Sequence variants of a minibinder against Lsr2

The target was the nucleoid-associated protein Lsr2 from Actinomycetes.

Target sequence: MATVTRYEITDDIDGKPLDVDDLNVVDWSWRGVDYQFDTSTANLQRIESGRVPVSTLLTRSRRKGGRRQATTRRARSTAGVDTKQVREWARENGHDVSDRGRLPDHVVDAYLAR

Starting binder sequence: SRRAERRAVAGARQRIREGGEIYGPPFDPIIRFLDANPGASLEQLERQLARLAARHPDNDDVVVAAMFLMRRIRIDMRALRRMQ

The two are predicted to dock like this:
Amino acid sequence: MATVTRYEITDDIDGKPLDVDDLNVVDWSWRGVDYQFDTSTANLQRIESGRVPVSTLLTRSRRKGGRRQATTRRARSTAGVDTKQVREWARENGHDVSDRGRLPDHVVDAYLAR
Amino acid sequence: SRRAERRAVAGARQRIREGGEIYGPPFDPIIRFLDANPGASLEQLERQLARLAARHPDNDDVVVAAMFLMRRIRIDMRALRRMQ
């Protein structure tokens, strides 16, 4: 029997091996924080029926962008950052931003770290 | 297609009923809506879910359940538009 290095994908929701052909990458946001998890179609159906509590979803999700955002949101508001200026900078630096609405956290973070 | 749309609506209705079984009274108004409106569109179901979340802002599980129910509906609506 030939041995092939197995592709190691793990279902974030239940910790079981996850077939790449059954992989669902789910992005979601809650209270101003962006999250992501990988799961099977069956588990996604459970989530979409309300069968998975929010505490589990938060525990098993990774935060997108790899940063803590708890104080950054308020700091952006109180630091006097001009959203027009951030959008203009974002366009010049290859970030895809809308003309209005809330700026994505990763764009504001990039602007502040410029 | 009409068949794909009927499948998407049936799926959304089933998922909402399952949420009602889990969360009970917060879902009662949307379950009554389902019973009274067998022909409701995906857009109507999405609006009812938004109302459900708005009525229970401090119940994190209910709000997140409504959010994921709406998310699936939006995916299905986008898929149906692409079939046009």

All structures and binding effects described here were computed, not measured.

The first round made the binder swaps D60->A, D61->Y, V63->I and A65->M. D60 had formed a salt bridge with target R31 and, like V63, touched target W30. D61 had hydrogen-bonded to the backbone of target V54, and A65 had grazed target G50. The mutant was expected to bind far less avidly than the starting design and was dropped. No reliable complex emerged, though removing both aspartates' polar contacts may have been costly.

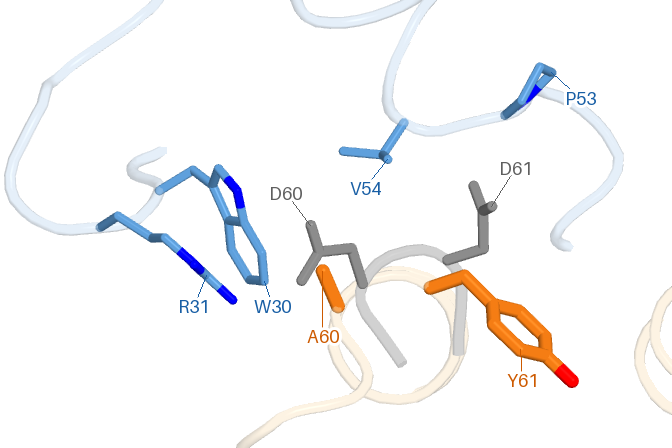
D61->Y and D60->A on the earlier pose, with old side chains in gray, new ones in orange and target W30, R31, P53 and V54 in blue. Dashes in these pictures mark polar contacts in a single prediction; a bond that most other predictions lack is treated as absent in the text.

The second round tried I22->L, D60->S and A65->G. I22 had rested against target R31's fellow arginine R51, D60 against target W30 and R31, and A65 lightly against target G50. In our computational screen, these swaps were predicted to weaken binding and were discarded. L22 moved to target G50, and G65 had no lasting contact. S60 still touched target W30 but lost the salt bridge, a plausible cost of removing the charge.

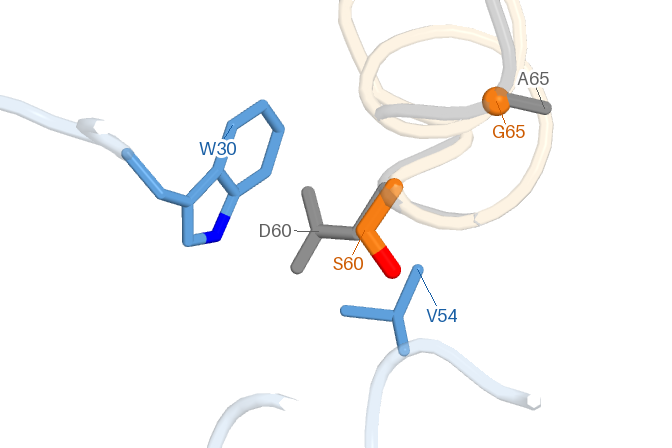
D60->S and A65->G beside target W30 and V54, with the old binder overlaid on the new pose.

The third round paired F68->I with L69->M. F68 had sat among target W28, F37, I47 and L57, while L69 had brushed target E48. The prediction was that binding went up, making this the best design so far. The binder shifted, bringing I68 against target S49 and G50, M69 faintly against the same pair, and its I22 and Y23 onto target P53. These contacts did not readily explain a gain, since a hydrophobic patch was vacated.

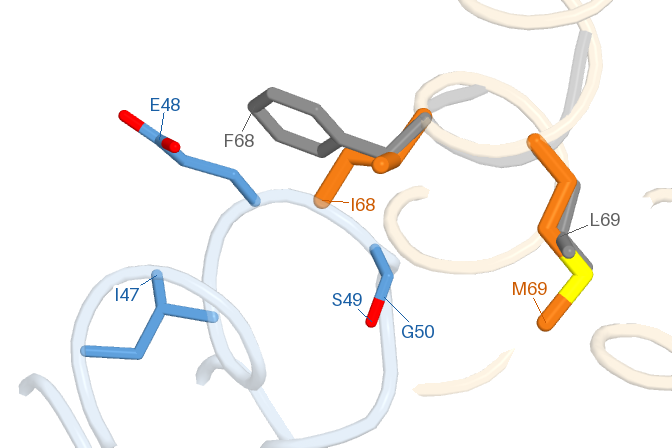
F68->I and L69->M beside target I47 to G50, with the old binder overlaid on the new pose.

The fourth round introduced R47->E, V64->F and A65->L. V64 had touched target W30 and V54, A65 had skimmed target G50, and R47 had no regular partner. This mutant was expected to bind more avidly than the best design so far and replaced it. In a shifted pose, F64 reached target W28, W30, I47, V54 and L57, and L65 covered target E48, S49 and G50. Binder E47 stayed clear, so added nonpolar burial was the likely cause.

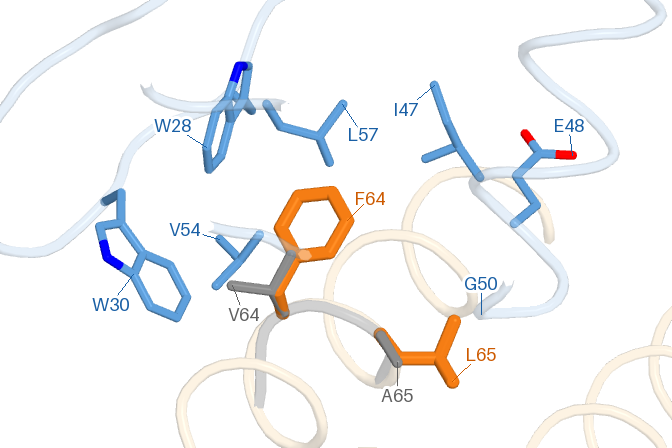
V64->F and A65->L near target W28, W30, E48 and V54, with the old binder overlaid on the new pose.

The fifth round combined F64->V, M67->W and R71->L. F64 had occupied the target's hydrophobic patch, M67 had grazed target S29 and W30, and R71 had touched target V26. The swaps were predicted to weaken binding greatly and were not kept. The binder could not be placed reliably. Shrinking the side chain in the patch while adding bulk nearby may have spoiled the fit.

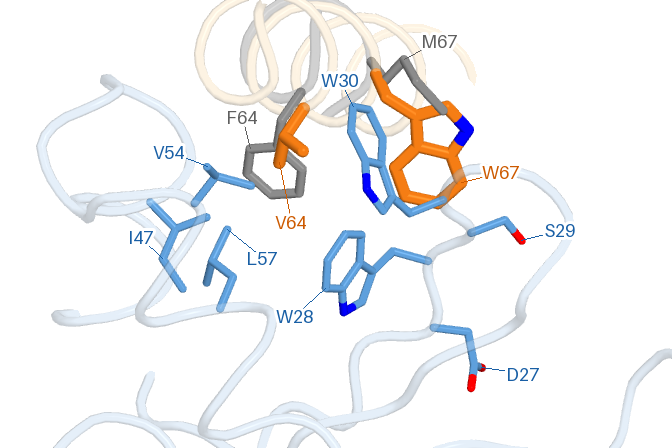
F64->V and M67->W near target W28, S29, W30 and V54.

The sixth round made I22->N, P57->E and F64->V. I22 had lain against target G50 and R51, P57 had just reached target R31, and F64 had filled the patch. Computed binding was sharply down, and the variant was rejected. N22 hydrogen-bonded to the backbone of target S49, E57 had no stable contact, and V64 fell short of target I47 and L57. Losing nonpolar contact at both 22 and 64 possibly outweighed the new bond.

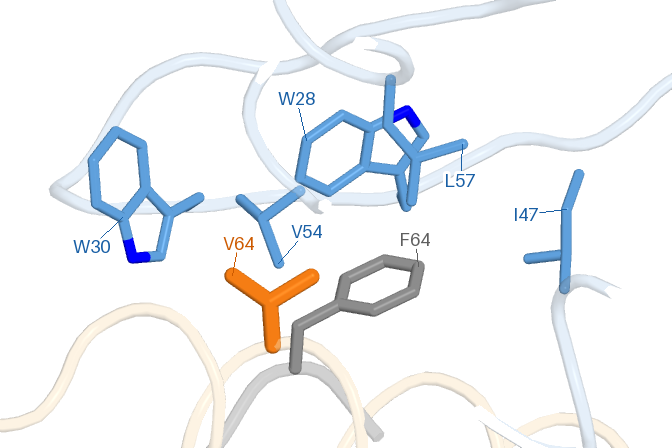
F64->V among target W28, W30, I47, V54 and L57.

The seventh round tested E18->Q, D60->W and F64->W. E18 had hydrogen-bonded to target S49, D60 had paired with target R31, and F64 had sat in the patch. The mutant was expected to bind far less avidly than the best design so far, which stood. No dependable pose was found. The tryptophans may have crowded target W30, and position 60 again lost its charge.

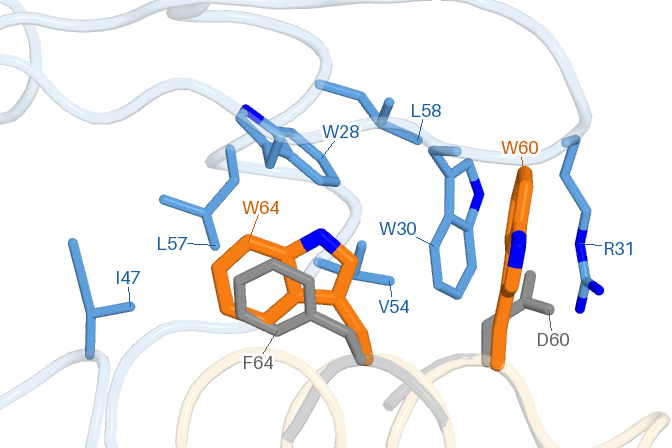
F64->W and D60->W on the earlier pose, near target W28, W30, R31 and V54.

The eighth round brought R15->Q, Y23->L, D61->K and R72->L. Both arginines had contacted target E48, R72 through a salt bridge, while Y23 and D61 had hydrogen-bonded to the target backbone at G50 and V54, respectively. Our screen predicted much weaker binding, and the swaps were abandoned. The complex was too uncertain to interpret, but leucine cannot form a salt bridge, nor can a charged lysine accept a hydrogen bond as aspartate does.

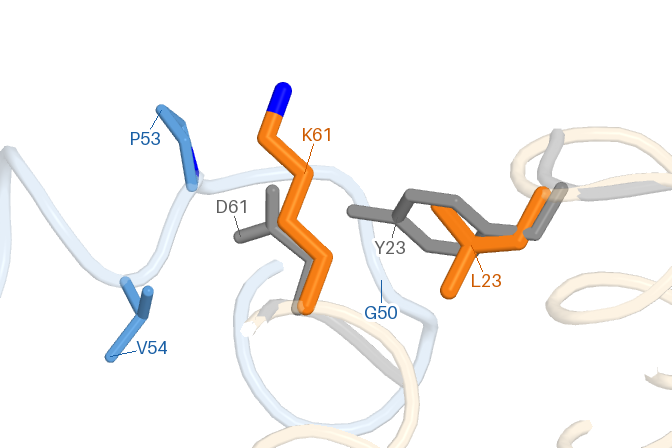
D61->K and Y23->L on the earlier pose, near target G50, P53 and V54.

The ninth round applied I22->E, Y23->L, V63->A and F64->V. I22 and Y23 had met the target loop around G50, V63 had touched target W30, and F64 had spanned the patch. Predicted binding was about flat, so the best design so far stayed. E22 and A63 kept their predecessors' partners, L23 lost contact, and V64 covered less of the patch. A shift may have compensated, giving binder G19 a backbone hydrogen bond to target S49 and bringing binder I68 onto target I47.

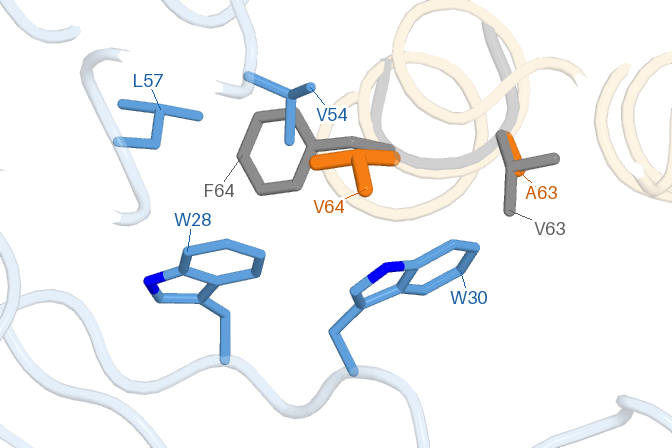
F64->V and V63->A near target W28, W30, V54 and L57, with the old binder overlaid on the new pose.

The tenth round joined M67->E and R81->Y. M67 had lightly touched target S29 and W30, and R81 had no lasting contact. The mutant was expected to bind far less avidly and was set aside. Contacts at both positions were unchanged, although binder Y23 no longer leaned on target G50. This hardly explained so large a drop, but a carboxylate may be unwelcome beside the target's tryptophans.

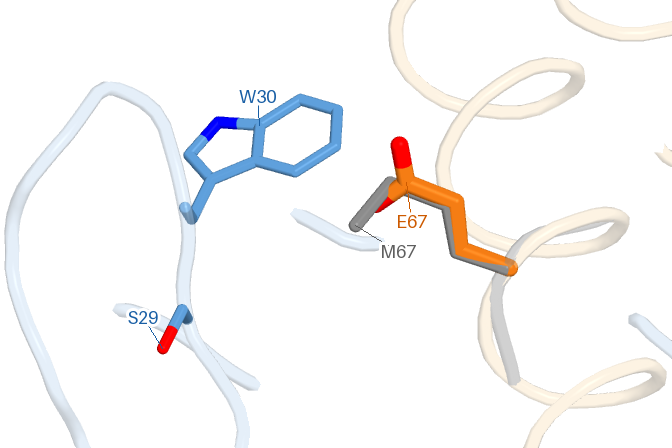
M67->E beside target S29 and W30, with the old binder overlaid on the new pose.

The eleventh round made E18->H and L65->M. E18 had hydrogen-bonded to target S49, and L65 had lain across target E48, S49 and G50. The pair was predicted to weaken binding severely and was dropped. H18 touched target S49 and R51 without the hydrogen bond, and M65 retained only target G50. Both changes probably loosened the hold on the end of this target helix.

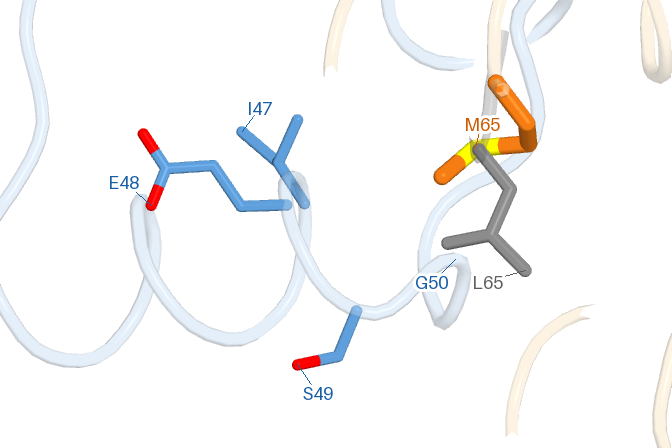
L65->M beside target I47, E48, S49 and G50.

The twelfth round tried R72->F, R78->K and R81->T. Of these arginines, only R72 had consistently met the target, through its salt bridge with target E48. Modelled binding was far down, and nothing was carried forward. No trustworthy pose was available, but the missing charge at 72 was the most plausible cause.

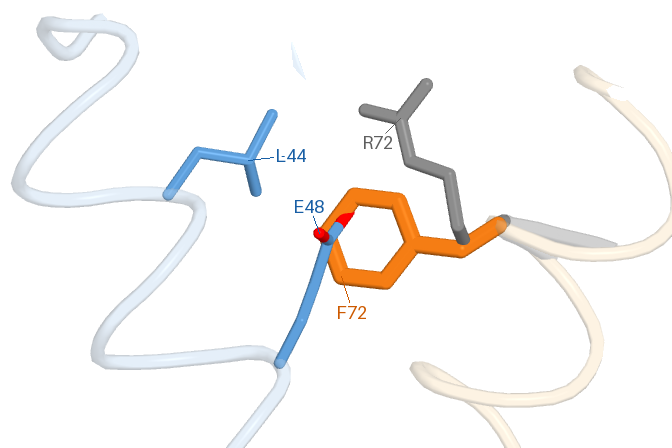
R72->F on the earlier pose, near target L44 and E48.

The thirteenth round combined I22->N, R55->K, V63->F and M83->E. I22 had touched target G50 and R51, and V63 target W30, while the others had no regular partners. The mutant was expected to bind much less avidly and was rejected. F63 still met target W30, and N22 again traded nonpolar contact for a hydrogen bond to the backbone of target S49. The repetition cast suspicion on asparagine, though it was not tested alone.

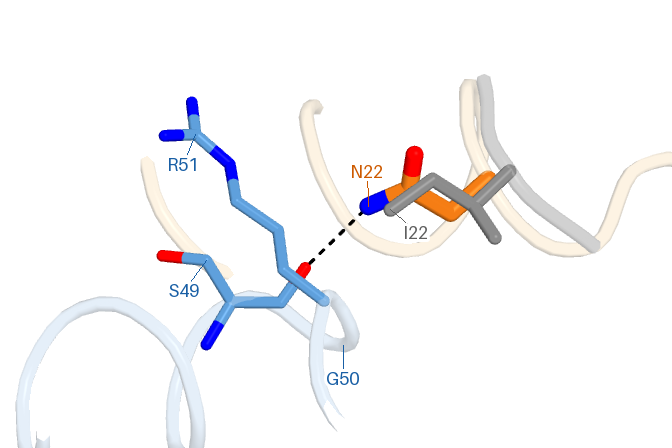
I22->N beside target S49, G50 and R51.

The fourteenth round introduced P25->E, D61->N, F64->V and I68->F. P25 had no stable contact, D61 had touched target P53 and bonded to the backbone of target V54, F64 had held the patch, and I68 had rested on target E48. The swaps were predicted to strengthen binding, giving a new best design so far. F68 reached target V26, W28, F37, I47 and L57, while V64 covered target W28, W30 and V54. N61 kept the backbone bond, E25 stayed clear, and binder M69 gained target E48. The ring seemingly covered the patch more fully from position 68.

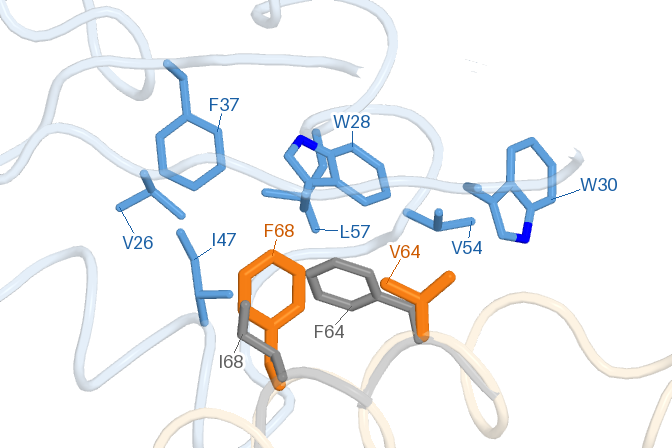
F64->V and I68->F among target V26, W28, W30, F37, I47, V54 and L57.

The fifteenth round tested E18->R, I22->K and M69->R. E18 had bonded to target S49, I22 had touched target G50 and R51, and M69 had met target E48. Predicted binding fell steeply, and the variant was discarded. R18 scarcely reached target S49, while K22 and R69 hydrogen-bonded to the target backbone at G50 and E48, respectively. Lost packing and added positive charge near target R51 may both have hurt.

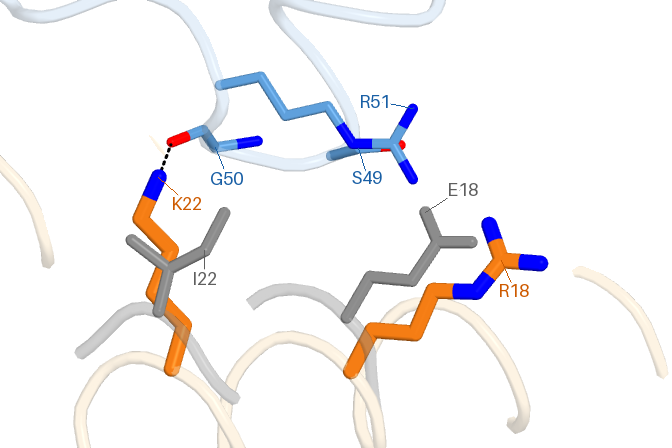
I22->K and E18->R beside target S49, G50 and R51.

The sixteenth round made I31->L, Q44->E and N61->D. Only N61 had steadily engaged the target, touching its V54 and bonding to that residue's backbone. The mutant was expected to bind about as well as the best design so far, which was retained. D61 made the same contacts, suggesting that hydrogen bonding mattered more than charge here.

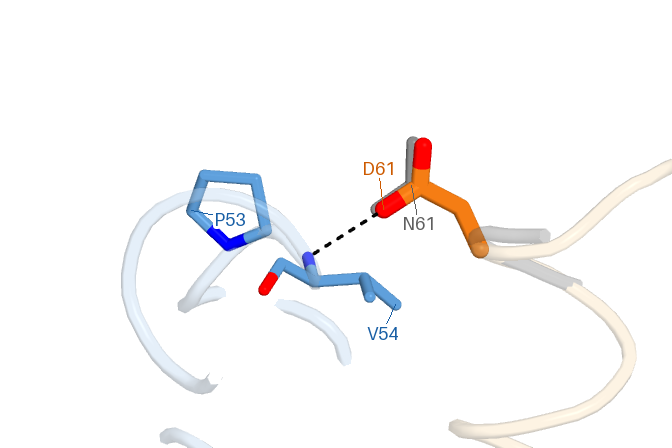
N61->D beside target P53 and V54.

The seventeenth round paired Q14->R with E47->R, at binder positions without persistent target contact. Our screen predicted essentially unchanged binding, and neither swap was adopted. Neither arginine found a lasting partner, which probably explained the tolerance.

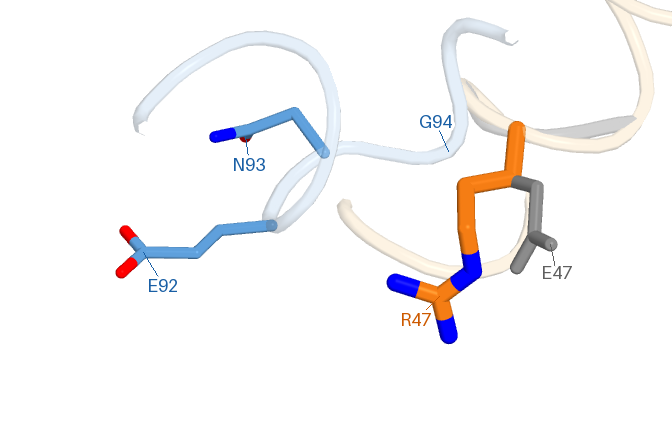
E47->R with target E92, N93 and G94, the old binder overlaid on the new pose.

The eighteenth round tried I22->D, L65->F and R71->V. I22 had touched target G50 and R51, L65 had covered target E48 to G50, and R71 had formed a salt bridge with target E48. Computed binding was sharply down, and the swaps were dropped. Without a credible pose, the lost salt bridge, lost nonpolar surface at 22 and crowding at 65 all remained possible causes.

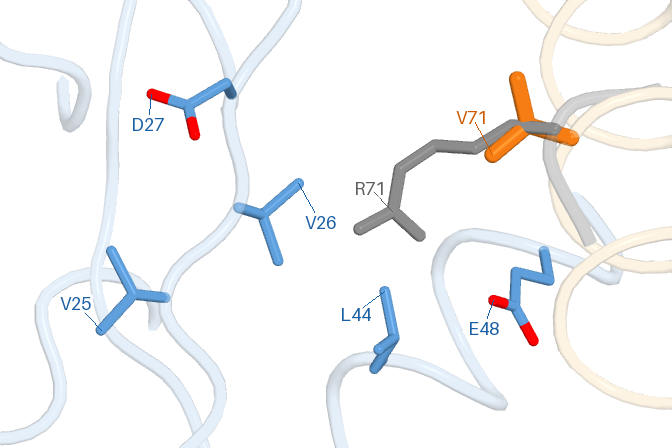
R71->V on the earlier pose, near target V26, D27, L44 and E48.

The best design overall came from the fourteenth round. It differed from the start by P25->E, R47->E, D61->N, A65->L and L69->M, and was predicted to bind far more strongly, through a confidently modelled interface.

Final binder sequence: SRRAERRAVAGARQRIREGGEIYGEPFDPIIRFLDANPGASLEQLEEQLARLAARHPDNDNVVVLAMFMMRRIRIDMRALRRMQ

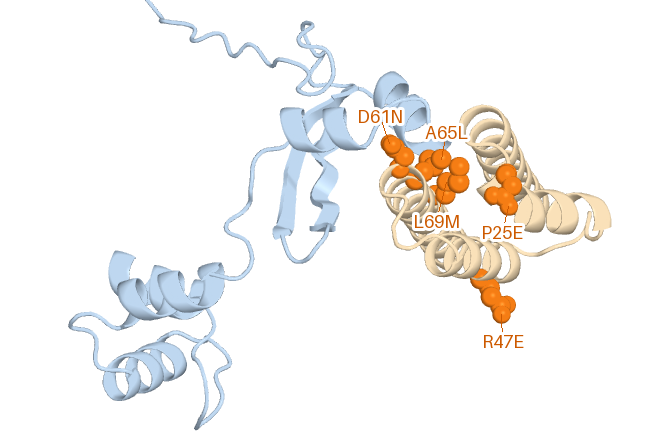
The final complex, with the target in pale blue, the binder in pale orange and side chains that differ from the start as orange spheres.

Taken together, the predictions favored a binder whose fourth helix covered the hydrophobic patch around target W28, W30, F37, I47, V54 and L57, preferably with phenylalanine at 68, valine at 64 and methionine at 67. Leucine at 65 and methionine at 69 extended this surface over target E48 to G50. Around it, the preferred polar residues were aspartate at 60 for target R31, asparagine or aspartate at 61 for the backbone of target V54, and arginines at 71 and 72 for target E48. From the binder's first helix, R15, E18, I22 and Y23 held target E48 to R51, although glutamate at 22 and leucine at 23 were tolerated in one combination.

The predictions disfavored variants that removed the salt bridges, put tryptophan at 60, 64 or 67, placed an acid at 67, or used asparagine, aspartate or lysine at 22. Because swaps always came in groups, each single-position preference remained an inference.